Side-chain recognition of a winged helix-turn-helix protein by a minibinder

The target is a winged helix-turn-helix domain-containing protein from Nitrosomonadales.

Target sequence: MNKKIPPHKKVAFTEINQQFTGDGAKQQCARLLRALRLFSINTFEASRGLGVYHPPARILQLRKKGFYIETVWQVIEAENGDKHRVGCYVLRRDVNHE

Starting binder sequence: MSKLERMEKEAEKIAKKFLKENGLDDYDKIIVEAGRSKQYGDEPPRYWADVQFYKNGEEVGYVMAVRPIDEKLLKKSVEKALEKWKKKLQ

Co-folded model of the target and the binder:
Amino acid sequence: MNKKIPPHKKVAFTEINQQFTGDGAKQQCARLLRALRLFSINTFEASRGLGVYHPPARILQLRKKGFYIETVWQVIEAENGDKHRVGCYVLRRDVNHE
Amino acid sequence: MSKLERMEKEAEKIAKKFLKENGLDDYDKIIVEAGRSKQYGDEPPRYWADVQFYKNGEEVGYVMAVRPIDEKLLKKSVEKALEKWKKKLQ
Repeated sequence: MNKKIPPHKKVAFTEINQQFTGDGAKQQCARLLRALRLFSINTFEASRGLGVYHPPARILQLRKKGFYIETVWQVIEAENGDKHRVGCYVLRRDVNHE
Repeated sequence: MSKLERMEKEAEKIAKKFLKENGLDDYDKIIVEAGRSKQYGDEPPRYWADVQFYKNGEEVGYVMAVRPIDEKLLKKSVEKALEKWKKKLQ
């Protein structure tokens, strides 16, 4: 496995990116939150698929808004065989009414 | 006052000054947050500062400054991020 976004996530990300356009922090948080309602999202998927350049900063903002998001470390394997430990975010409880 | 709170206040000062000096101060709200975090478990944490500007509830600008070591480089990092953002407006 490499830094490739799974096809089923890619379809959803396309729709999310069309709904929440732009590279401002508010839009980045909206895209990330919407995706977290559907899947666990690692840092690669957030940056490459959702345009969330620094996921920890956006996750901090979401946590401050009351969302319970857990960080789980994933090991992913690049095509060259190298293993990387990346952060993966899981929405455990949605406390807002979006 | 904590280190992150000091960074937030200083980044706010730097951003406001930059925006005024460049004629880009048409905003009515500014939000600055600082943090220290990492994206990968095998890298050291880095300091960062987010600056968001709003006008009538709409985000009109956003920058993120990432500093590799400490707050001493805060001014340079914030100004660099704002210069890059300014160039995108052109």

All structures and binding effects described here are computed predictions, not measurements.

The first candidate puts glycine in place of the binder's Ser37, methionine for Asp42, leucine for Trp48 and lysine for Glu59. Modeling suggests a large loss of affinity, with no reliable bound arrangement. In the starting design, strand residues Ser37 and Trp48 together cover the target's His54, Pro56, Ala57 and Leu60. Smaller side chains plausibly uncover this patch, although no substitution is tested alone.

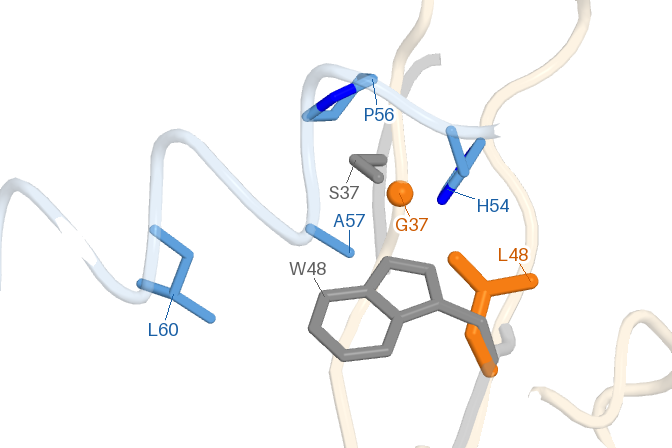
Leucine for Trp48 and glycine for Ser37, overlaid on the earlier pose near target His54, Pro56, Ala57 and Leu60, with old side chains gray, new ones orange and target residues blue. Here and below, any dashes link polar atoms that lie close in one sampled model; only those that persist from model to model count as bonds in the text.

Isoleucine in place of Gln39, with arginine for both Gln52 and Glu59 and glutamate for Tyr62, likely disfavors complex formation strongly. The starting design uses Gln39 to hydrogen-bond to the target's Tyr53 backbone, and Tyr62 to bond to its Arg58. Isoleucine cannot supply the first bond, but the candidate's placement is too uncertain to show what fails.

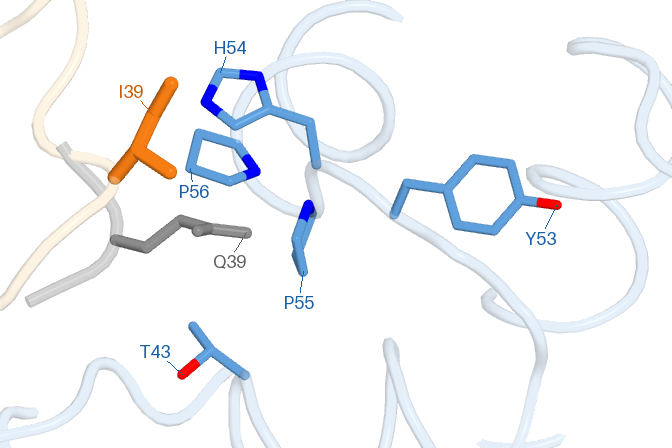
Isoleucine for Gln39, overlaid on the earlier pose near target Tyr53, His54 and Pro56.

With methionine in place of both Glu33 and Tyr62, and leucine for Met64, the predicted result is a loss relative to the starting design. No dependable complex emerges. Methionine cannot reproduce the polar links from Glu33 to the target's Gln61 and Lys64, which may contribute.

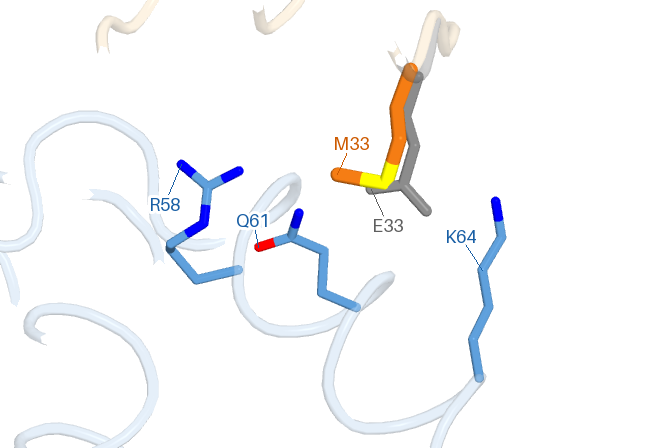
Methionine for Glu33, overlaid on the earlier pose near target Gln61 and Lys64.

Phenylalanine in place of Ser37, isoleucine for Gly41, serine for Glu59 and glutamine for Tyr62 amount to a large predicted loss for binding. The geometry is unresolved, but phenylalanine may crowd the target's Pro56, while glutamine removes a ring that lay against target Gly24 and Ala25.

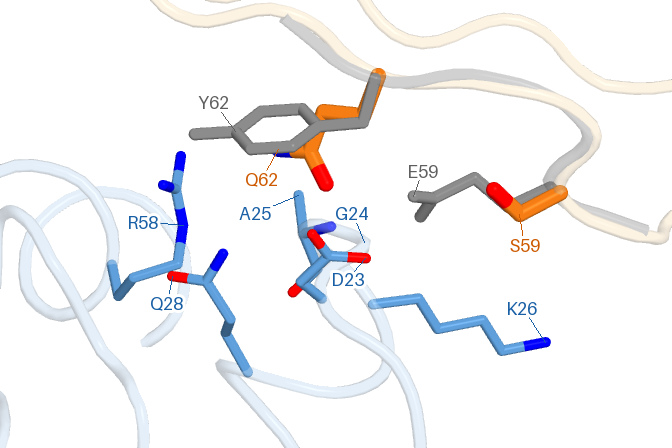
Glutamine for Tyr62 and serine for Glu59, overlaid on the earlier pose near target Gly24, Ala25 and Arg58.

Owing to methionine in place of Gln39, asparagine for Tyr40 and glutamate for Asp42, the modeled complex weakens and its arrangement becomes uncertain. All three lie in one binder loop. Tyr40 ordinarily rests on the target's Val86, a nonpolar partner that small, polar asparagine probably suits less well.

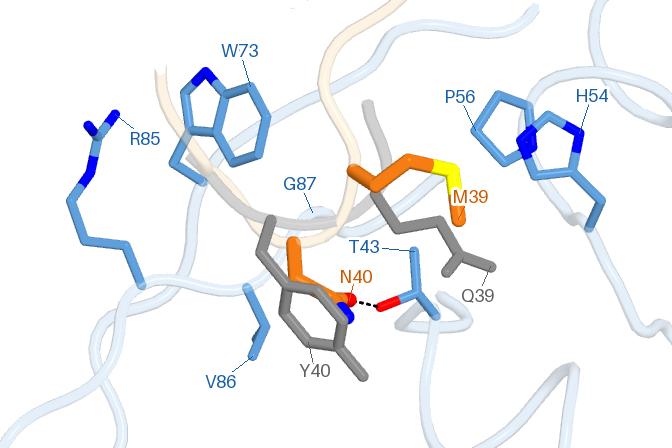
Methionine for Gln39 and asparagine for Tyr40, near target Pro56, Arg85 and Val86.

The next candidate has methionine in place of Gln39, glutamate for Gly41, phenylalanine for Tyr62 and alanine for Ser77. Modeling suggests that it gains affinity, and it becomes the working design. Glu41 keeps glycine's backbone hydrogen bond to the target's Arg85, adds a salt bridge to it, and lies against both that arginine and target Trp73. Met39 gives up the bond to target Tyr53 but still meets Pro56 and Gly87, while Phe62 trades a hydrogen bond to target Arg58 for packing. Ala77 has no lasting contact. The added reach of Glu41 is an attractive explanation, though it is not isolated.

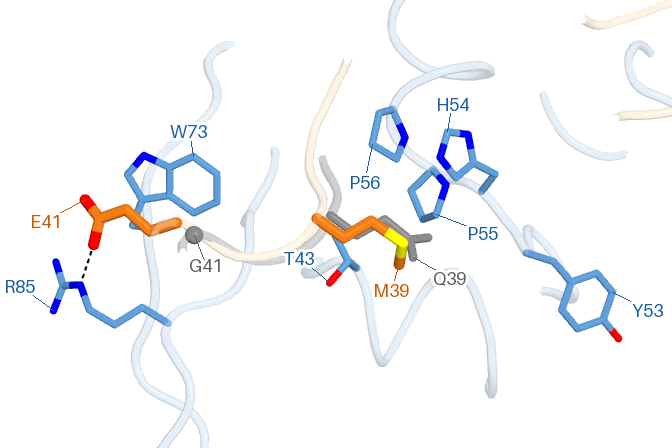
Methionine for Gln39 and glutamate for Gly41, near target Pro56, Trp73 and Arg85.

Threonine in place of Ser37, with alanine for Glu59 and tyrosine for Phe62, likely disfavors complex formation strongly. Alanine cannot make the hydrogen bonds that Glu59 forms with the target backbone at Ala25 and Lys26. These may matter in this working design, although no trustworthy structure of the candidate confirms it.

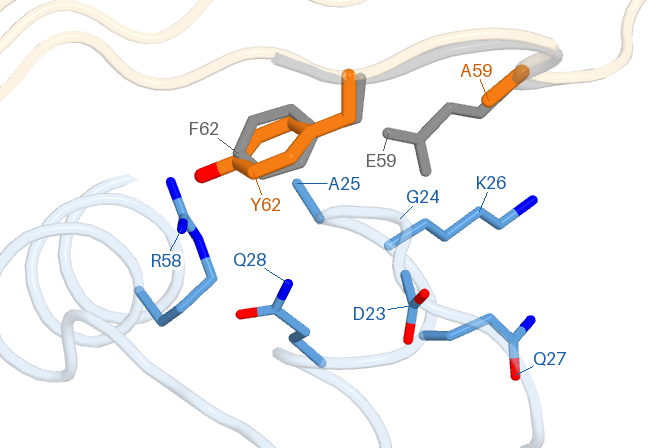
Tyrosine for Phe62 and alanine for Glu59, overlaid on the earlier pose near target Ala25, Lys26 and Arg58.

With threonine in place of Ser37, glutamate for Gln52, tyrosine for Phe62 and leucine for Glu79, the predicted result is a gain, and all four are carried forward. Thr37 adds a hydrogen bond to the target's His54 and packing against its Leu60. The restored Tyr62 bonds to target Gln28 and Arg58, while Leu79 makes no persistent contact. Glu52 takes over the bond to the target's Ala25 backbone as Glu59 shifts to target Gly24. Since Thr37 and Tyr62 also appear in the preceding candidate, the difference may lie in having a carboxylate to engage this stretch of backbone.

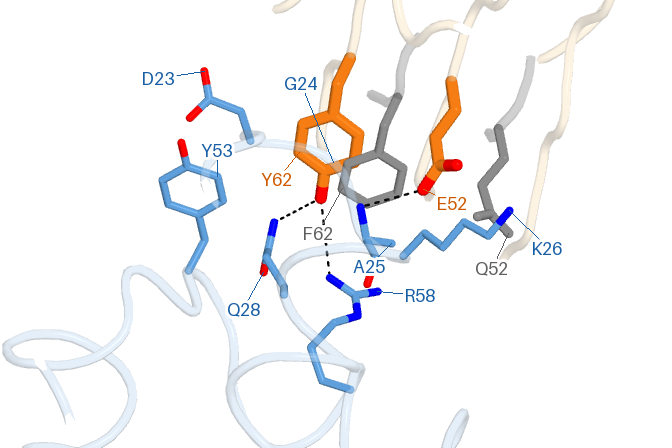
Tyrosine for Phe62 and glutamate for Gln52, near target Ala25, Gln28 and Arg58.

Arginine in place of both Lys38 and Met39, tyrosine for Trp48 and aspartate for Glu59 add up to a large predicted loss. Position 38 leaves the target's Trp73, position 39 leaves its His54 and Pro56, and the smaller ring at 48 no longer reaches its Ala57. Asp59 preserves the existing backbone bond, so lost packing seems the likelier cause.

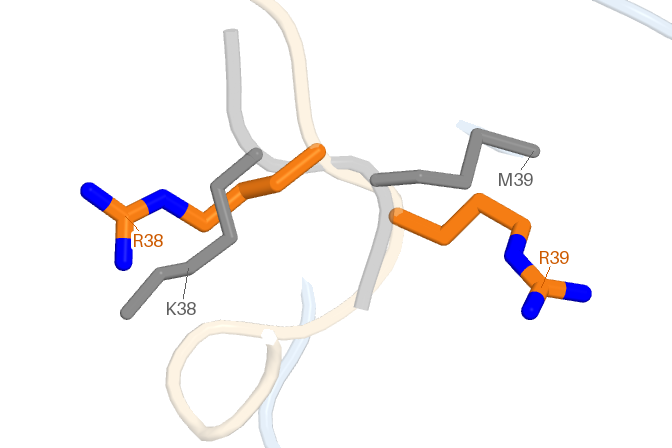
Arginine for both Met39 and Lys38, with the earlier binder overlaid on the new pose.

With serine in place of Glu33, aspartate for both Tyr40 and the binder's Tyr54, and methionine for Glu52, the modeled complex weakens greatly and has no well-defined geometry. The substitutions remove the ring that covers target His84 and Val86, along with the carboxylates that engage target Gln61, Lys64 and Ala25. Any of these losses could matter.

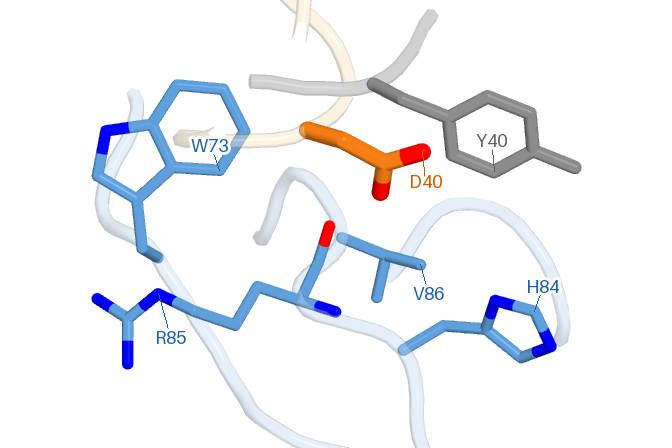
Aspartate for Tyr40, near target Trp73, His84, Arg85 and Val86.

Modeling suggests that, with isoleucine in place of Glu33, histidine for Lys38 and glutamine for Glu59, the binder loses much of its affinity. Nonpolar Ile33 forfeits the hydrogen bond to target Gln61 and the salt bridge to target Lys64. His38 and Gln59 only graze the target's Trp73 and Gly24, respectively, so separate parts of the interface loosen together.

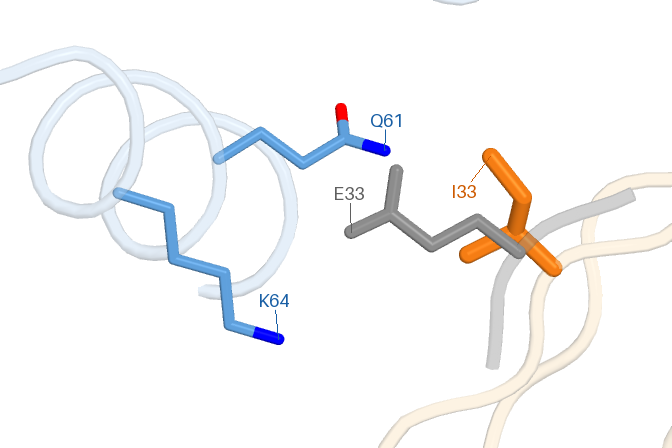
Isoleucine for Glu33, near target Gln61 and Lys64.

Phenylalanine in place of Tyr27, with glutamate for Ile31, alanine for Arg36 and isoleucine for Arg46, likely favors complex formation, and this becomes the working design. The contacts do not explain the gain: position 46 brushes the target's His54 before and after, and the others have no regular partner. Reduced positive charge might suit a target rich in basic residues.

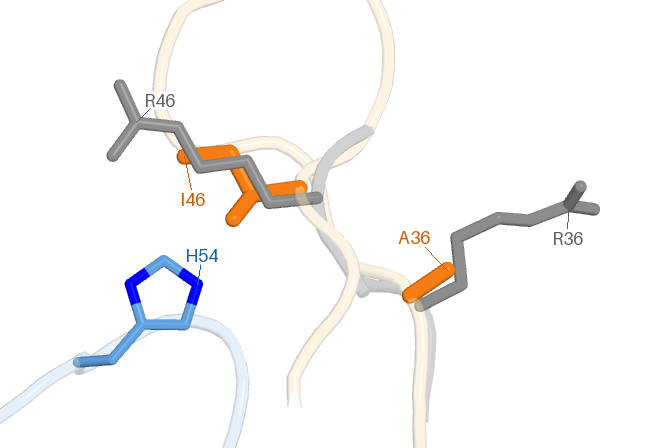
Isoleucine for Arg46 and alanine for Arg36, with target His54.

For valine in place of Thr37, phenylalanine for Met39, aspartate for Tyr62 and serine for Ala77, the computed result is a large loss, without a credible bound structure. Valine matches threonine's shape but lacks the hydroxyl that bonds to target His54. Aspartate removes the ring lying on target Asp23, Gly24 and Tyr53, and may also repel Asp23.

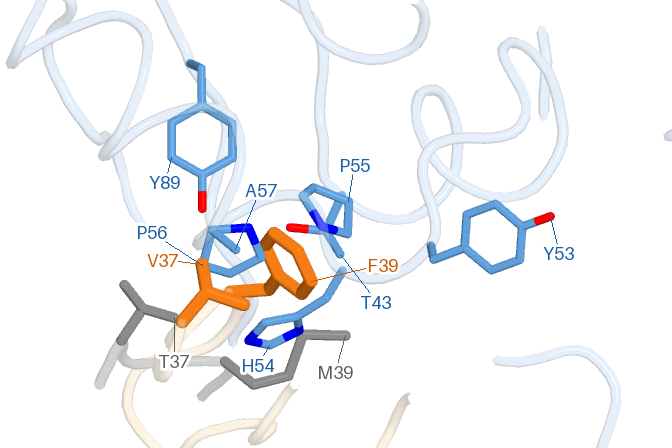
Phenylalanine for Met39 and valine for Thr37, overlaid on the earlier pose near target Thr43, His54 and Pro56.

Leucine in place of Thr37, histidine for Trp48 and glutamate for Asp50 represent a large predicted loss for binding. The original residues all face the target segment from His54 to Gln61. Leucine lacks the hydroxyl, histidine offers less nonpolar surface, and the longer glutamate may misalign the salt bridge to target Arg58. With the candidate's placement unsettled, these remain inferences.

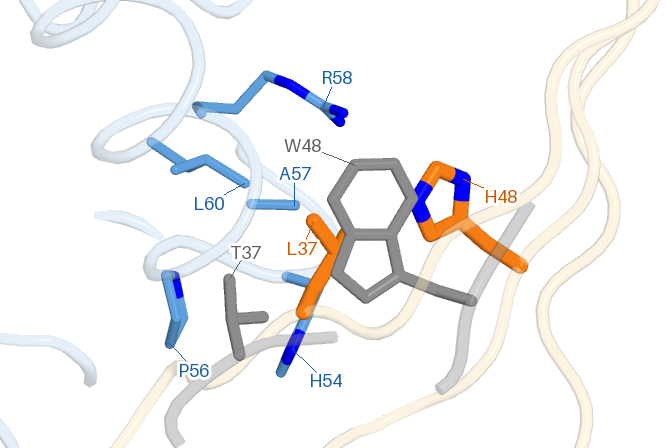
Leucine for Thr37 and histidine for Trp48, overlaid on the earlier pose near target His54, Pro56, Ala57 and Leu60.

Owing to alanine in place of Glu59, isoleucine for Gly61 and glutamine for Leu89, the modeled complex strengthens, and all three join the working design. None makes substantial contact, so the cause is unclear, although Tyr62 now rests against target Gln28. Alanine at 59 was earlier part of a large loss. By this stage, however, Glu59 only skims target Gly24, and Glu52 may have made it dispensable.

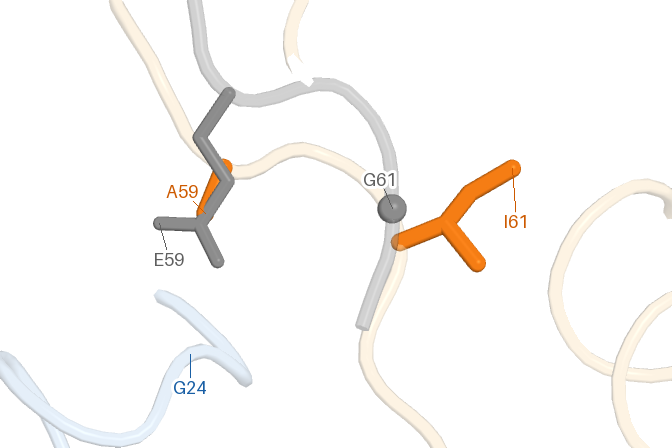
Alanine for Glu59 and isoleucine for Gly61, with target Gly24.

Modeling suggests that, with lysine in place of Ala36, valine for Thr37, leucine for Ile46 and phenylalanine for Tyr62, affinity falls sharply. Val37 and Phe62 still lie against the target but lose their respective hydrogen bonds to its His54 and Arg58, and Met39 also slips off His54. Positions 36 and 46 make marginal contact at most, which points toward the missing hydroxyls.

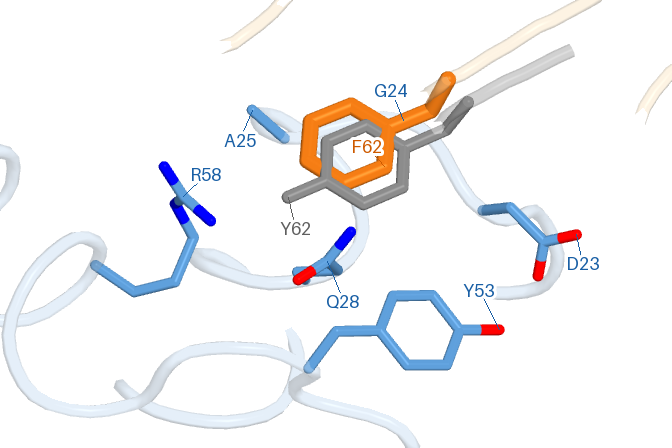
Phenylalanine for Tyr62, near target Asp23, Gly24, Tyr53 and Arg58.

Glutamate in place of Lys3, with lysine for Arg6 and tyrosine for Trp85, likely leaves complex formation about the same. These positions lie in the binder's helices and have no sustained contact with the target in either form. The substitutions are not kept.

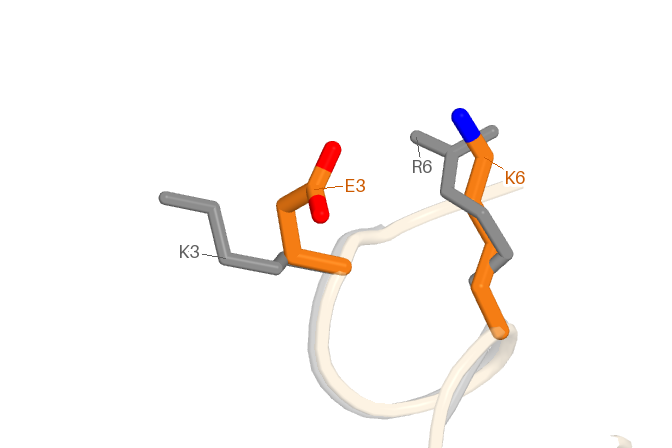
Glutamate for Lys3 and lysine for Arg6, with no target residue close enough to draw.

With lysine in place of Ala36, arginine for both Tyr62 and Met64, and glycine for Lys84, the predicted result is a large loss relative to the working design. No binding mode stands out. The new arginines replace residues that contact the target's Arg58 and His54 and may be repelled by the former, while glycine removes a salt bridge from the binder's second helix to target Asp23.

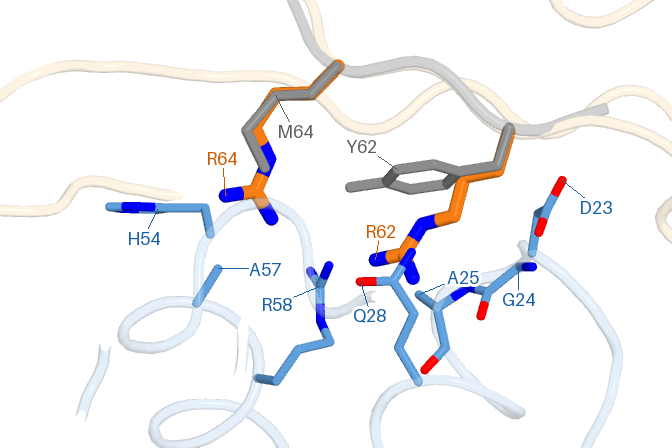
Arginine for both Tyr62 and Met64, overlaid on the earlier pose near target Asp23, His54 and Arg58.

Aspartate in place of Glu41, tryptophan for Tyr62 and glutamate for Lys84 come out as a predicted loss for binding. Asp41 retains the contacts with target Trp73 and Arg85, so the cost probably lies elsewhere. Trp62 still covers the target but makes no hydrogen bond to its Arg58, Glu84 loses the pairing with target Asp23, and Trp48 withdraws from target His54.

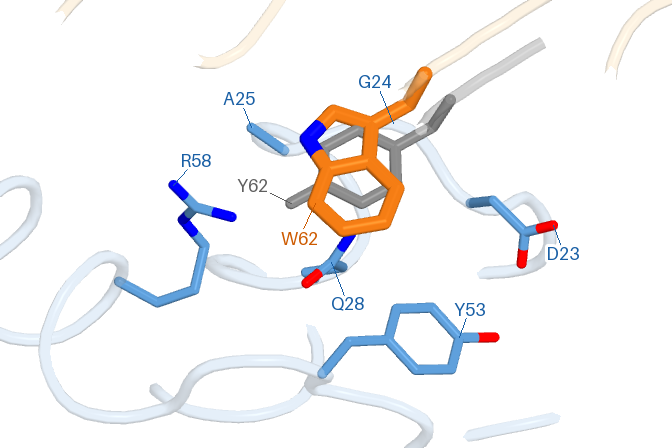
Tryptophan for Tyr62, near target Asp23, Gly24, Tyr53 and Arg58.

The best design overall is the working design completed by Ala59, Ile61 and Gln89. It also carries Phe27, Glu31, Ala36, Thr37, Met39, Glu41, Ile46, Glu52, Ala77 and Leu79. It is predicted to bind far better than the starting design, and its interface is modeled with confidence.

Final binder sequence: MSKLERMEKEAEKIAKKFLKENGLDDFDKIEVEAGATKMYEDEPPIYWADVEFYKNGEAVIYVMAVRPIDEKLLKKAVLKALEKWKKKQQ

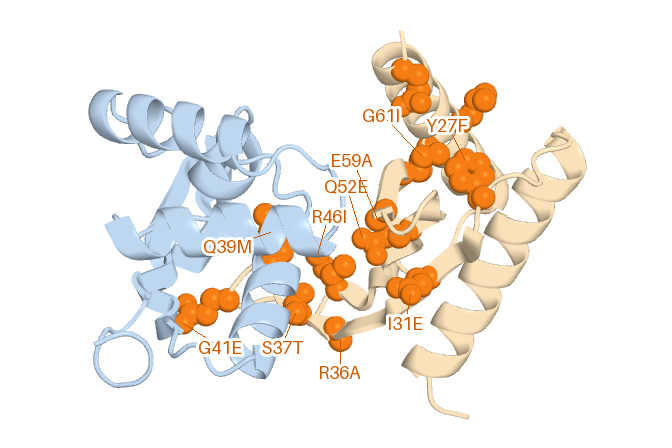
The final complex, with the target pale blue, the binder pale orange and side chains that differ from the start as orange spheres.

The predictions favor a binder that surrounds the target's His54 to Leu60 segment with nonpolar surface and well-placed hydroxyls. Met39, Trp48 and Met64 supply packing, while Thr37 and Tyr62 both pack and hydrogen-bond, to target His54 and Arg58 respectively. In the binder's loop, an aromatic residue at 40 suits target His84 and Val86, and an acidic one at 41 suits target Arg85. Carboxylates at 33, 50 and 52 meet the target's Gln61, Arg58 and Ala25 backbone, and lysine at 84 meets its Asp23.

The predictions argue against shrinking the rings at 40 and 48, putting charge at 39, 62 or 64, replacing Glu33, or removing the hydroxyls at 37 and 62 from the final interface. Glu59 appears expendable only in the later setting that includes Glu52. Because every candidate combines substitutions, these preferences are better supported as a set than individually.